# A nanobody against a VRR-NUC domain-containing protein

The binder covers two helices, the neighbouring strands and the C-terminal tail of a VRR-NUC domain-containing protein from Eubacteriales. It is a nanobody whose three binding loops, CDR1, CDR2 and CDR3, all reach this surface. Every structure and binding outcome here is computed, not measured.

Target sequence: MTAPATSHKESYYQAKILQWLKRTYPAAFIWKAAAGPYSQGGIPDICAIIDGHFYGFEVKRPEGGRLSKLQELTIQKINAAGGTAAVVSYPADCQRIIEGAIQ

Starting nanobody: QVQLVQSGGGLVQAGGSLRLSCAASVRLSDLSSMGWYRQAPGKQRELVADISLRGRTNYADSGKGRFTISRDNAKNTVYLQMNRLKPEDTAVYYCHARSLLRPDEDAWGQGTQVTVSS

Computed backbone of the complex, before any changes:
């Protein structure tokens, strides 16, 4: 059973990004956010610390889903606090975001 | 949707200076980049300068050494200081931004005319 080339479940795109991050930044501290009754809501799907900088990647399918209001507010809060959170679909999006955040 | 409102521009004699401003409807921390493009009559729109999320600047050769891009995060505003202007700088200047939250929605300002007389 094959999915169309441009249409997969969100979890597929998350897995590809996670694999790419681990391969490309082996010294990074990388984790998937989990929701719980006492945890911060709206945390991006994949979080990473790379060279001391926090990244939060909210993964969406390429054809796009809208951010929930909670996700949007959380991304904005991360960015206002000095981290970098962004909506991504592919490893190349993450690469562009990480490279743009390096001075 | 990010909205960009430009100000500044106008007519200046060669050798003069102008400062362009671009105010965003969102915090600059939610933008991956902001910058300036220009388009002279009969020519393609070309990059002039951009500034990344963490302040890295990039300049086209045509304005390098004469133009300075900067930002004021408290005012959600990016500036282009243009010094030693030449007649060939005459163009419509457009502010541009990319969103970290809506990456498929580039934003453009309304455009402002810069005219440099010899």
């Amino acid at each position: 059973m094959t999915a169309p080339a441009t249409s997969h479940k969100e979890s597929y795109y998350q897995a590809k990004i996670l694999q790419w991050l681990k391969r490309t930044y082996p010294a990074a501290f990388i984790w998937k956010a989990a929701a719980g009754p006492y945890s911060q809501g709206g945390i991006p799907d994949i979080c990473a610390i790379i060279d001391g900088h926090f990244y939060g990647f909210e993964v969406k399918r390429p054809e796009g889903g809208r951010l929930s209001k909670l996700q949007e507010l959380t991304i904005q809060k991360i960015n206002a606090a000095g981290g970098t959170a962004a909506v991504v679909s592919y490893p190349a999006d993450c690469q562009r975001i990480i490279e743009g955040a390096i001075q | 949707q990010v909205q960009l409102v430009q100000s500044g521009g106008g007519l200046v004699q060669a050798g003069g200076s102008l400062r362009l401003s671009c105010a965003a409807s969102v915090r600059l921390s939610d933008l991956s980049s902001m910058g300036w493009y220009r388009q002279a009559p009969g020519k393609q729109r070309e990059l002039v300068a951009d500034i990344s999320l963490r302040g890295r600047t990039n300049y086209a050769d045509s304005g390098k050494g004469r133009f300075t891009i900067s930002r004021d995060n408290a005012k959600n505003t990016v500036y282009l200081q243009m010094n030693r202007l030449k007649p060939e700088d005459t163009a419509v200047y457009y502010c541009h931004a990319r969103s970290l939250l809506r990456p498929d929605e580039d934003a453009w300002g309304q455009g402002t005319q810069v005219t440099v007389s010899s």

Numbering is sequential along each chain, not an antibody scheme. Residues are the binder's unless marked as the target's. Each mutant is built on, and compared with, the best design so far: the incumbent.

## The central strands and the CDR3 edge

The first mutant is Asp30→Asn/Leu53→Pro/Leu100→Gly. Asp30 touches target Gln76 and hydrogen-bonds to target Asn79, Leu53 rests on target Thr84, and Leu100 lies against target Ala86 while pairing backbones with target Val87. In terms of predicted binding, this is a large improvement, and it becomes the incumbent.

Asn30 and Gly100 keep the hydrogen bonds, and Pro53 reaches target Ile97 as well as Thr84. The pose shifts, bringing Ser32 and Asp50 against the target while Arg54 loses some contacts. Smaller side chains may allow closer seating, but no change can be credited alone.

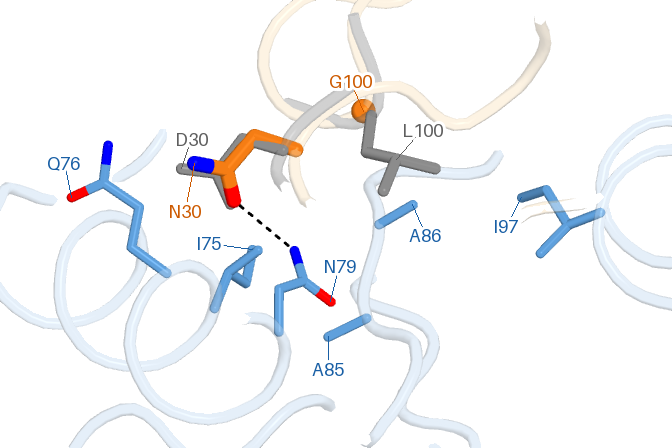
Leu100→Gly and Asp30→Asn near target Gln76, Asn79 and Ala86, with old side chains gray, new ones orange and target residues blue. Only one of the repeated predictions is pictured each time, with dashes for its possible hydrogen bonds; the description keeps to bonds found in a majority of the models.

Pro53→Asp replaces the ring lying on target Thr84 and Ile97. Given this change, the model expects greatly diminished binding. No reliable pose emerges, plausibly because a charge is costly to bury against isoleucine.

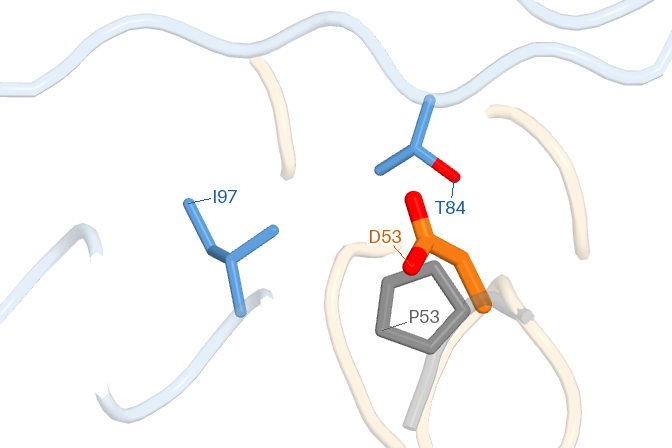
Pro53→Asp overlaid on the incumbent's pose, beside target Thr84 and Ile97.

Arg102→Glu reverses the charge that forms a salt bridge with target Glu72. Predicted binding is severely impaired. The model cannot place the binder confidently; attraction has probably become repulsion.

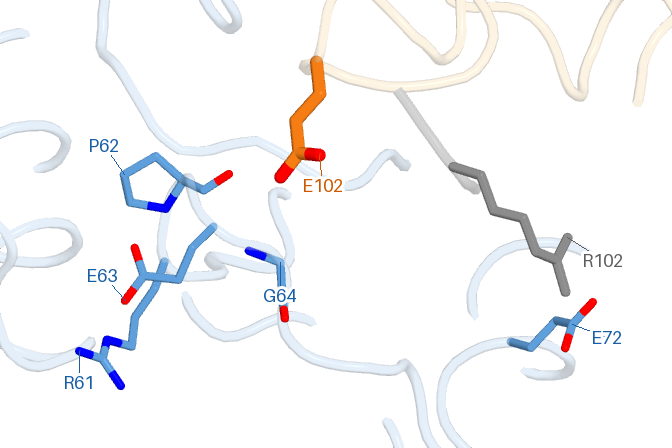
Arg102→Glu overlaid on the incumbent's pose, near target Arg61, Glu63 and Glu72.

## CDR1 and CDR2 along the helices

In Ser29→Tyr/Ser52→Thr/Asn58→Lys, Ser29 touches target Asn79 and bonds to it through its backbone, Ser52 grazes target residues 97–100, and Asn58 hydrogen-bonds to the backbone of target Glu99. Summed up, the prediction is much worse. With no dependable pose and three changes, the cause is unresolved.

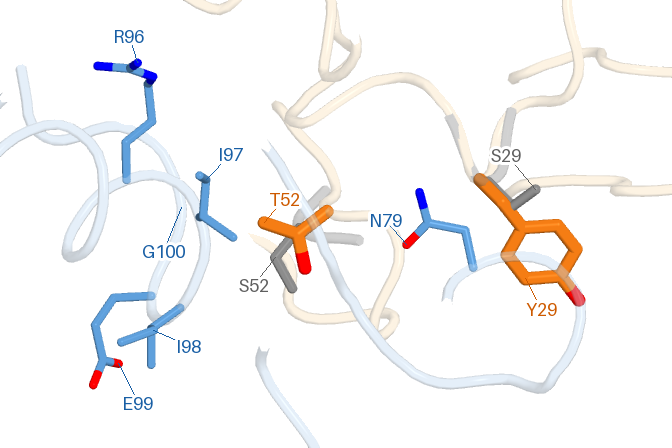
Ser29→Tyr and Ser52→Thr overlaid on the incumbent's pose, near target Asn79, Ile97 and Glu99.

Ser29→Tyr/Ser52→Tyr/Arg98→Thr changes the same two serines, plus an arginine close to the like-charged target Arg96. As far as modelled binding goes, it is strongly detrimental. The placement is uncertain, and crowding by two aromatic rings may outweigh any relief of repulsion.

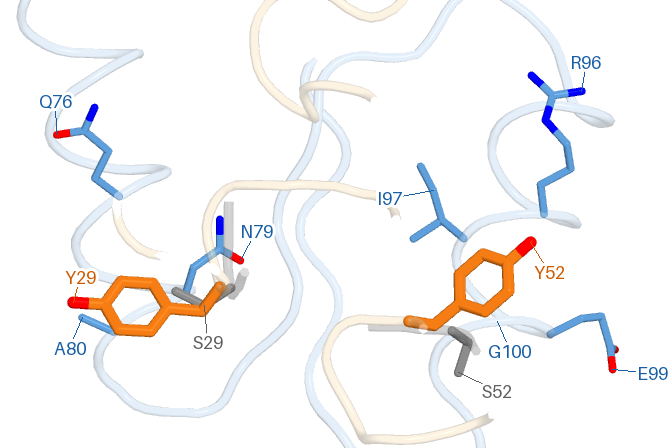
Ser29→Tyr and Ser52→Tyr near target Asn79, Ile97 and Glu99.

Ser29→Leu/Ser52→Gly/Pro53→Thr alters those serines and the proline on target Thr84 and Ile97. Its predicted affinity trails the incumbent's by a wide margin.

Leu29 keeps serine's contacts, Gly52 makes no lasting ones, and Thr53 hydrogen-bonds to target Thr84 but leaves Ile97. Asp50, Arg54 and Arg56 also lose contacts, suggesting that CDR2 loosens when it gives up a rigid proline and gains a flexible glycine.

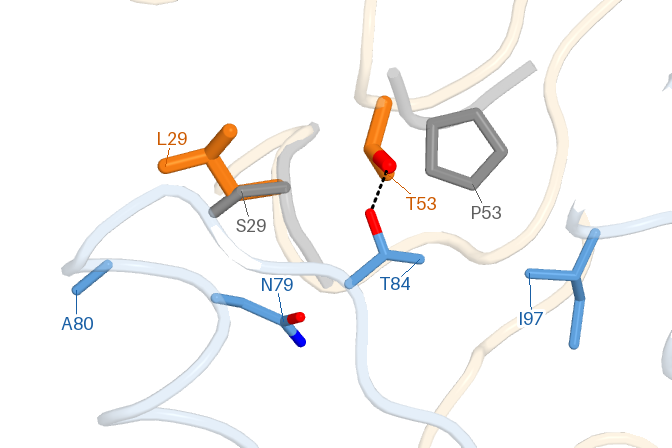
Ser29→Leu and Pro53→Thr near target Asn79, Thr84 and Ile97.

Pro53→Asp/Arg54→Gly/Asn58→Gly removes the proline, an arginine that lies on target His53 and bonds to the backbone of target Ile50, and the asparagine bonded to target Glu99. In terms of predicted binding, it is a long step backward, with no credible pose. Asp53 is damaging alone, so this says little about the glycines.

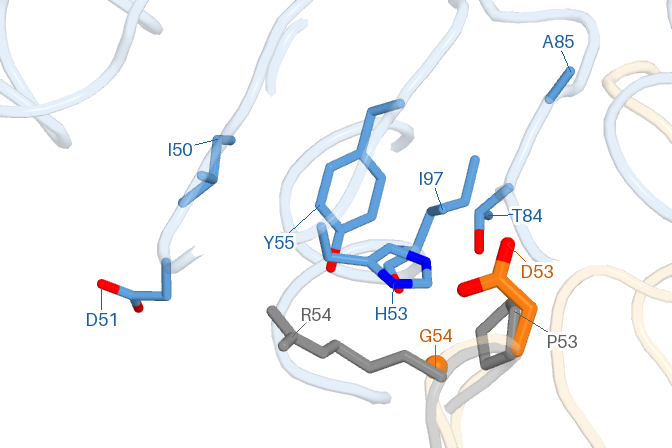
Pro53→Asp and Arg54→Gly overlaid on the incumbent's pose, near target Ile50, His53 and Thr84.

## The target's tail and the adjoining strands

In Asn30→Phe/Asp50→Glu/Arg56→Asn, Asn30 bonds to target Asn79, Asp50 touches target Gly100 and Ala101 and bonds to the latter's backbone, and Arg56 forms salt bridges with target Asp51 and Glu99. Given these changes, the model expects far weaker binding. It settles on no pose, perhaps because several polar contacts are disturbed together.

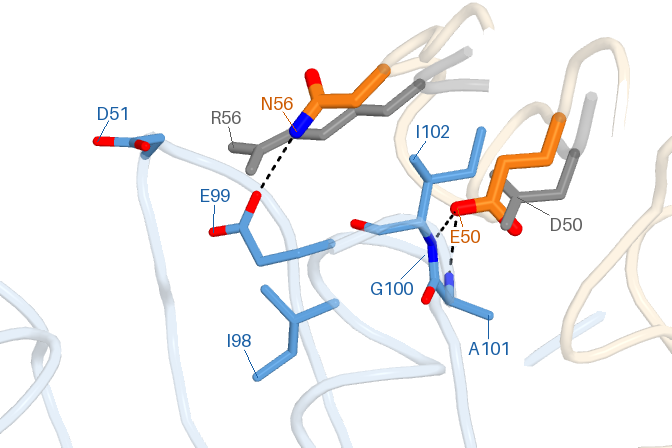
Asp50→Glu and Arg56→Asn near target Asp51, Glu99 and Ala101.

Pro53→Met puts a long, flexible side chain where the ring meets target Thr84 and Ile97. Computed binding is heavily impaired, and the pose becomes unreliable. Hydrophobicity alone seems insufficient; proline's compact shape or backbone restraint probably matters.

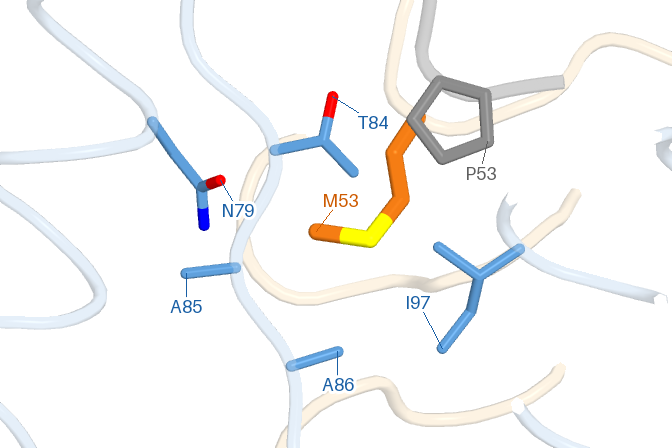
Pro53→Met near target Thr84, Ala86 and Ile97.

Arg54→Tyr/Arg56→Lys/Arg102→Phe replaces the arginines engaging, respectively, target Ile50 and His53, Asp51 and Glu99, and Glu72. The model's verdict is much worse. No trustworthy pose remains. Losing two positive charges beside acidic target residues could explain this, though neither loss is isolated here.

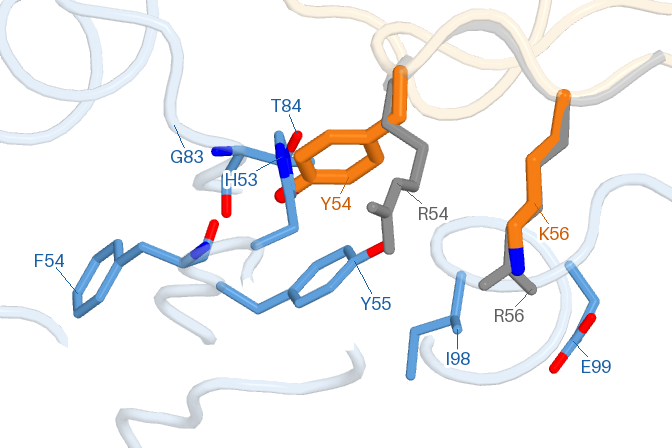
Arg54→Tyr and Arg56→Lys overlaid on the incumbent's pose, near target His53, Tyr55 and Glu99.

Ser52→Arg lengthens the residue that only brushes target residues 97–100. As far as predicted binding goes, this is highly detrimental. The model finds no convincing placement. Although target Glu99 offers an opposite charge, there is probably too little room for arginine.

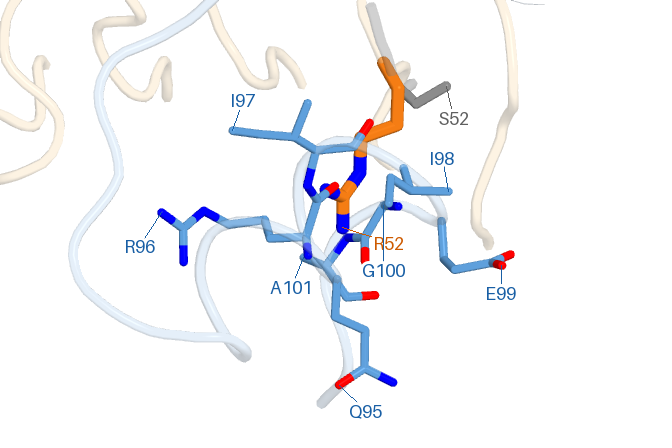
Ser52→Arg overlaid on the incumbent's pose, near target Arg96, Ile97 and Glu99.

In Ser32→Tyr/Asp50→Val/Gly100→Arg, Ser32 touches target Ile97, Asp50 holds the target's tail, and Gly100 pairs with the backbone of target Val87. The expected affinity falls far below the incumbent's. The pose is unresolved; added bulk at 32 and 100, or the lost hydrogen bond at 50, could be responsible.

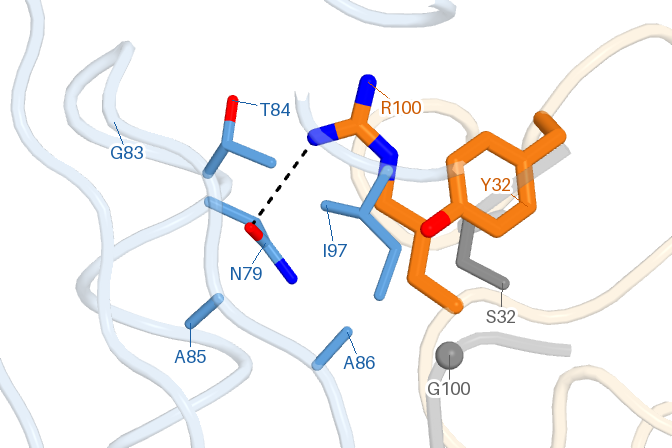
Gly100→Arg and Ser32→Tyr near target Thr84, Ala86 and Ile97.

## Around the target's C-terminal helix

Ser52→Thr adds a methyl group to the serine skimming target residues 97–100. In terms of predicted binding, it is an improvement, and it becomes the incumbent.

Thr52 now rests against target Glu99, while Arg56 loses its salt bridge to that residue. The methyl likely fills a gap too small for arginine. This also points to Tyr29 or Lys58 as the trouble in the earlier mutant containing Thr52.

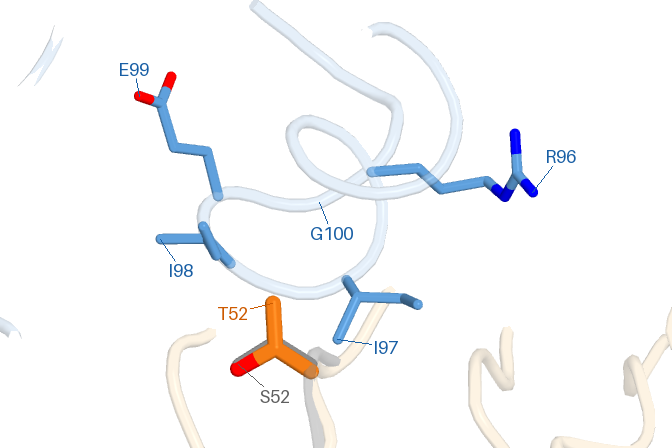
Ser52→Thr near target Ile97, Glu99 and Gly100.

Ser32→Ala/Asp50→Tyr/Tyr59→Phe alters the serine on target Ile97, the aspartate on the target's tail, and a tyrosine just within reach of target Ile102. Given these changes, the model expects sharply diminished binding and offers no firm pose. Tyr50 is the most drastic substitution, but this mutant cannot isolate it.

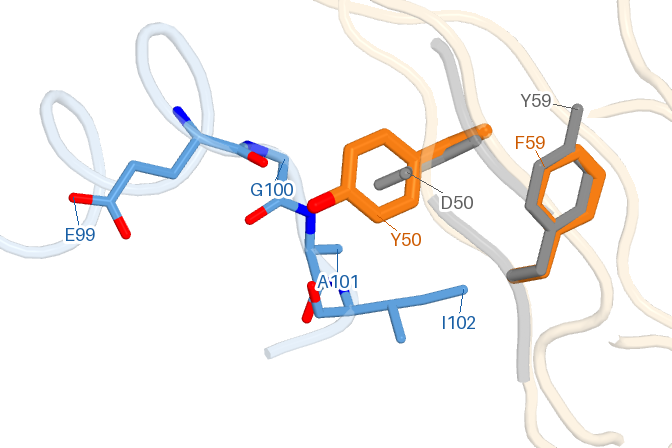
Asp50→Tyr and Tyr59→Phe overlaid on the incumbent's pose, near target Gly100, Ala101 and Ile102.

In Ser29→His/Ser33→Glu/Arg56→His, Ser29 sits on target Asn79, Ser33 scarcely reaches target Arg96, and Arg56 leans on target Glu99. Predicted binding is improved, and this mutant becomes the incumbent.

His29 keeps the backbone bond and also touches target Ala80. Glu33 lies against target Arg96 and forms a salt bridge with it, while His56 only grazes target Ile98. Asp50 trades its packing against target Ala101 for packing and a backbone bond with target Ile102. The new charge pair is an appealing explanation, but the changes share the credit.

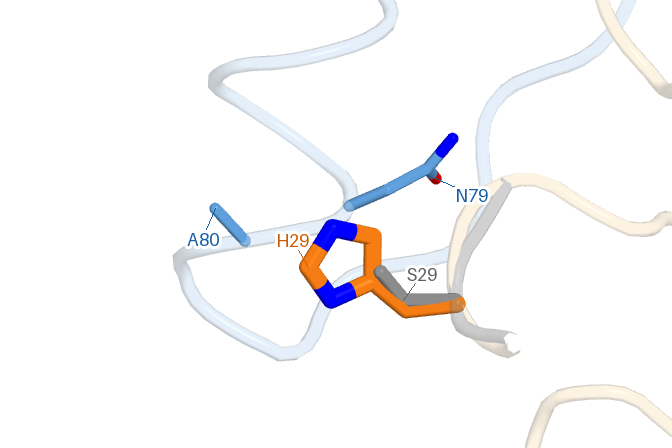
Ser29→His beside target Asn79 and Ala80.

Asp50→Tyr replaces an aspartate that touches target Gly100 and Ile102 and bonds to the backbones of target Ala101 and Ile102. Put briefly, the prediction is much worse.

Tyr50 merely rests on target Ala101. The hydrogen bonds vanish, as do the contacts of Asn30 with target Asn79, Leu47 with target Ile102, and Arg102 with target Glu72. The ring probably displaces the binder, which could also explain the earlier Tyr50 result.

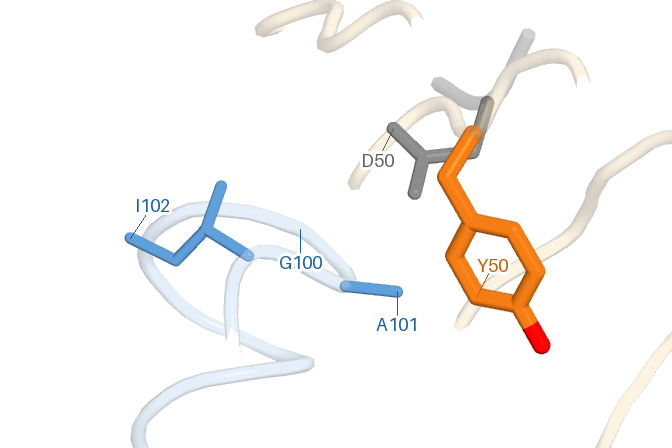
Asp50→Tyr beside target Gly100, Ala101 and Ile102.

## What this target wants

The best design carries Ser29→His/Asp30→Asn/Ser33→Glu/Ser52→Thr/Leu53→Pro/Arg56→His/Leu100→Gly. It is predicted to bind far better than the start, with a confidently modelled interface.

Final nanobody: QVQLVQSGGGLVQAGGSLRLSCAASVRLHNLSEMGWYRQAPGKQRELVADITPRGHTNYADSGKGRFTISRDNAKNTVYLQMNRLKPEDTAVYYCHARSGLRPDEDAWGQGTQVTVSS

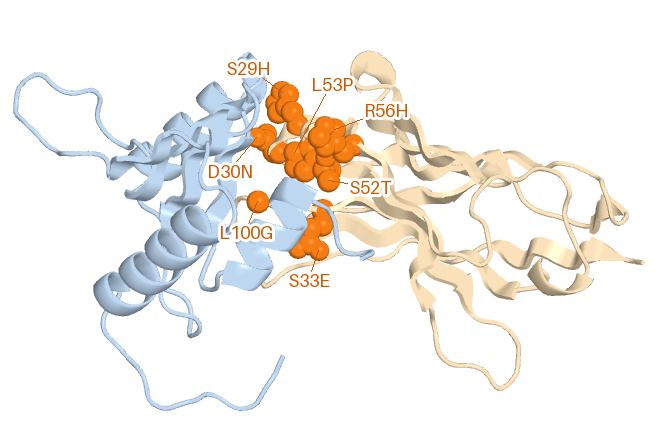
The whole final complex, with the target pale blue, the binder pale orange and side chains that differ from the start as orange spheres.

The predictions favor compact residues in the centre: proline at 53 on target Thr84 and Ile97, and threonine at 52 against target Glu99. They also favor arginine at 102 opposite target Glu72, and aspartate at 50 bonding to the backbone of the target's tail. Single changes support these four choices.

With less direct evidence, they favor glutamate at 33 facing target Arg96, His29 and Asn30 at target Asn79, and glycine at 100 pairing with target Val87. Arg54 and Asn58 bond to the target's backbone, while Leu47, Leu101 and Pro103 supply nonpolar packing, though these last three are never varied.

The changes to avoid, by these predictions, are a charged or long side chain at 53, a bulky one at 52, an aromatic ring at 50 and a negative charge at 102.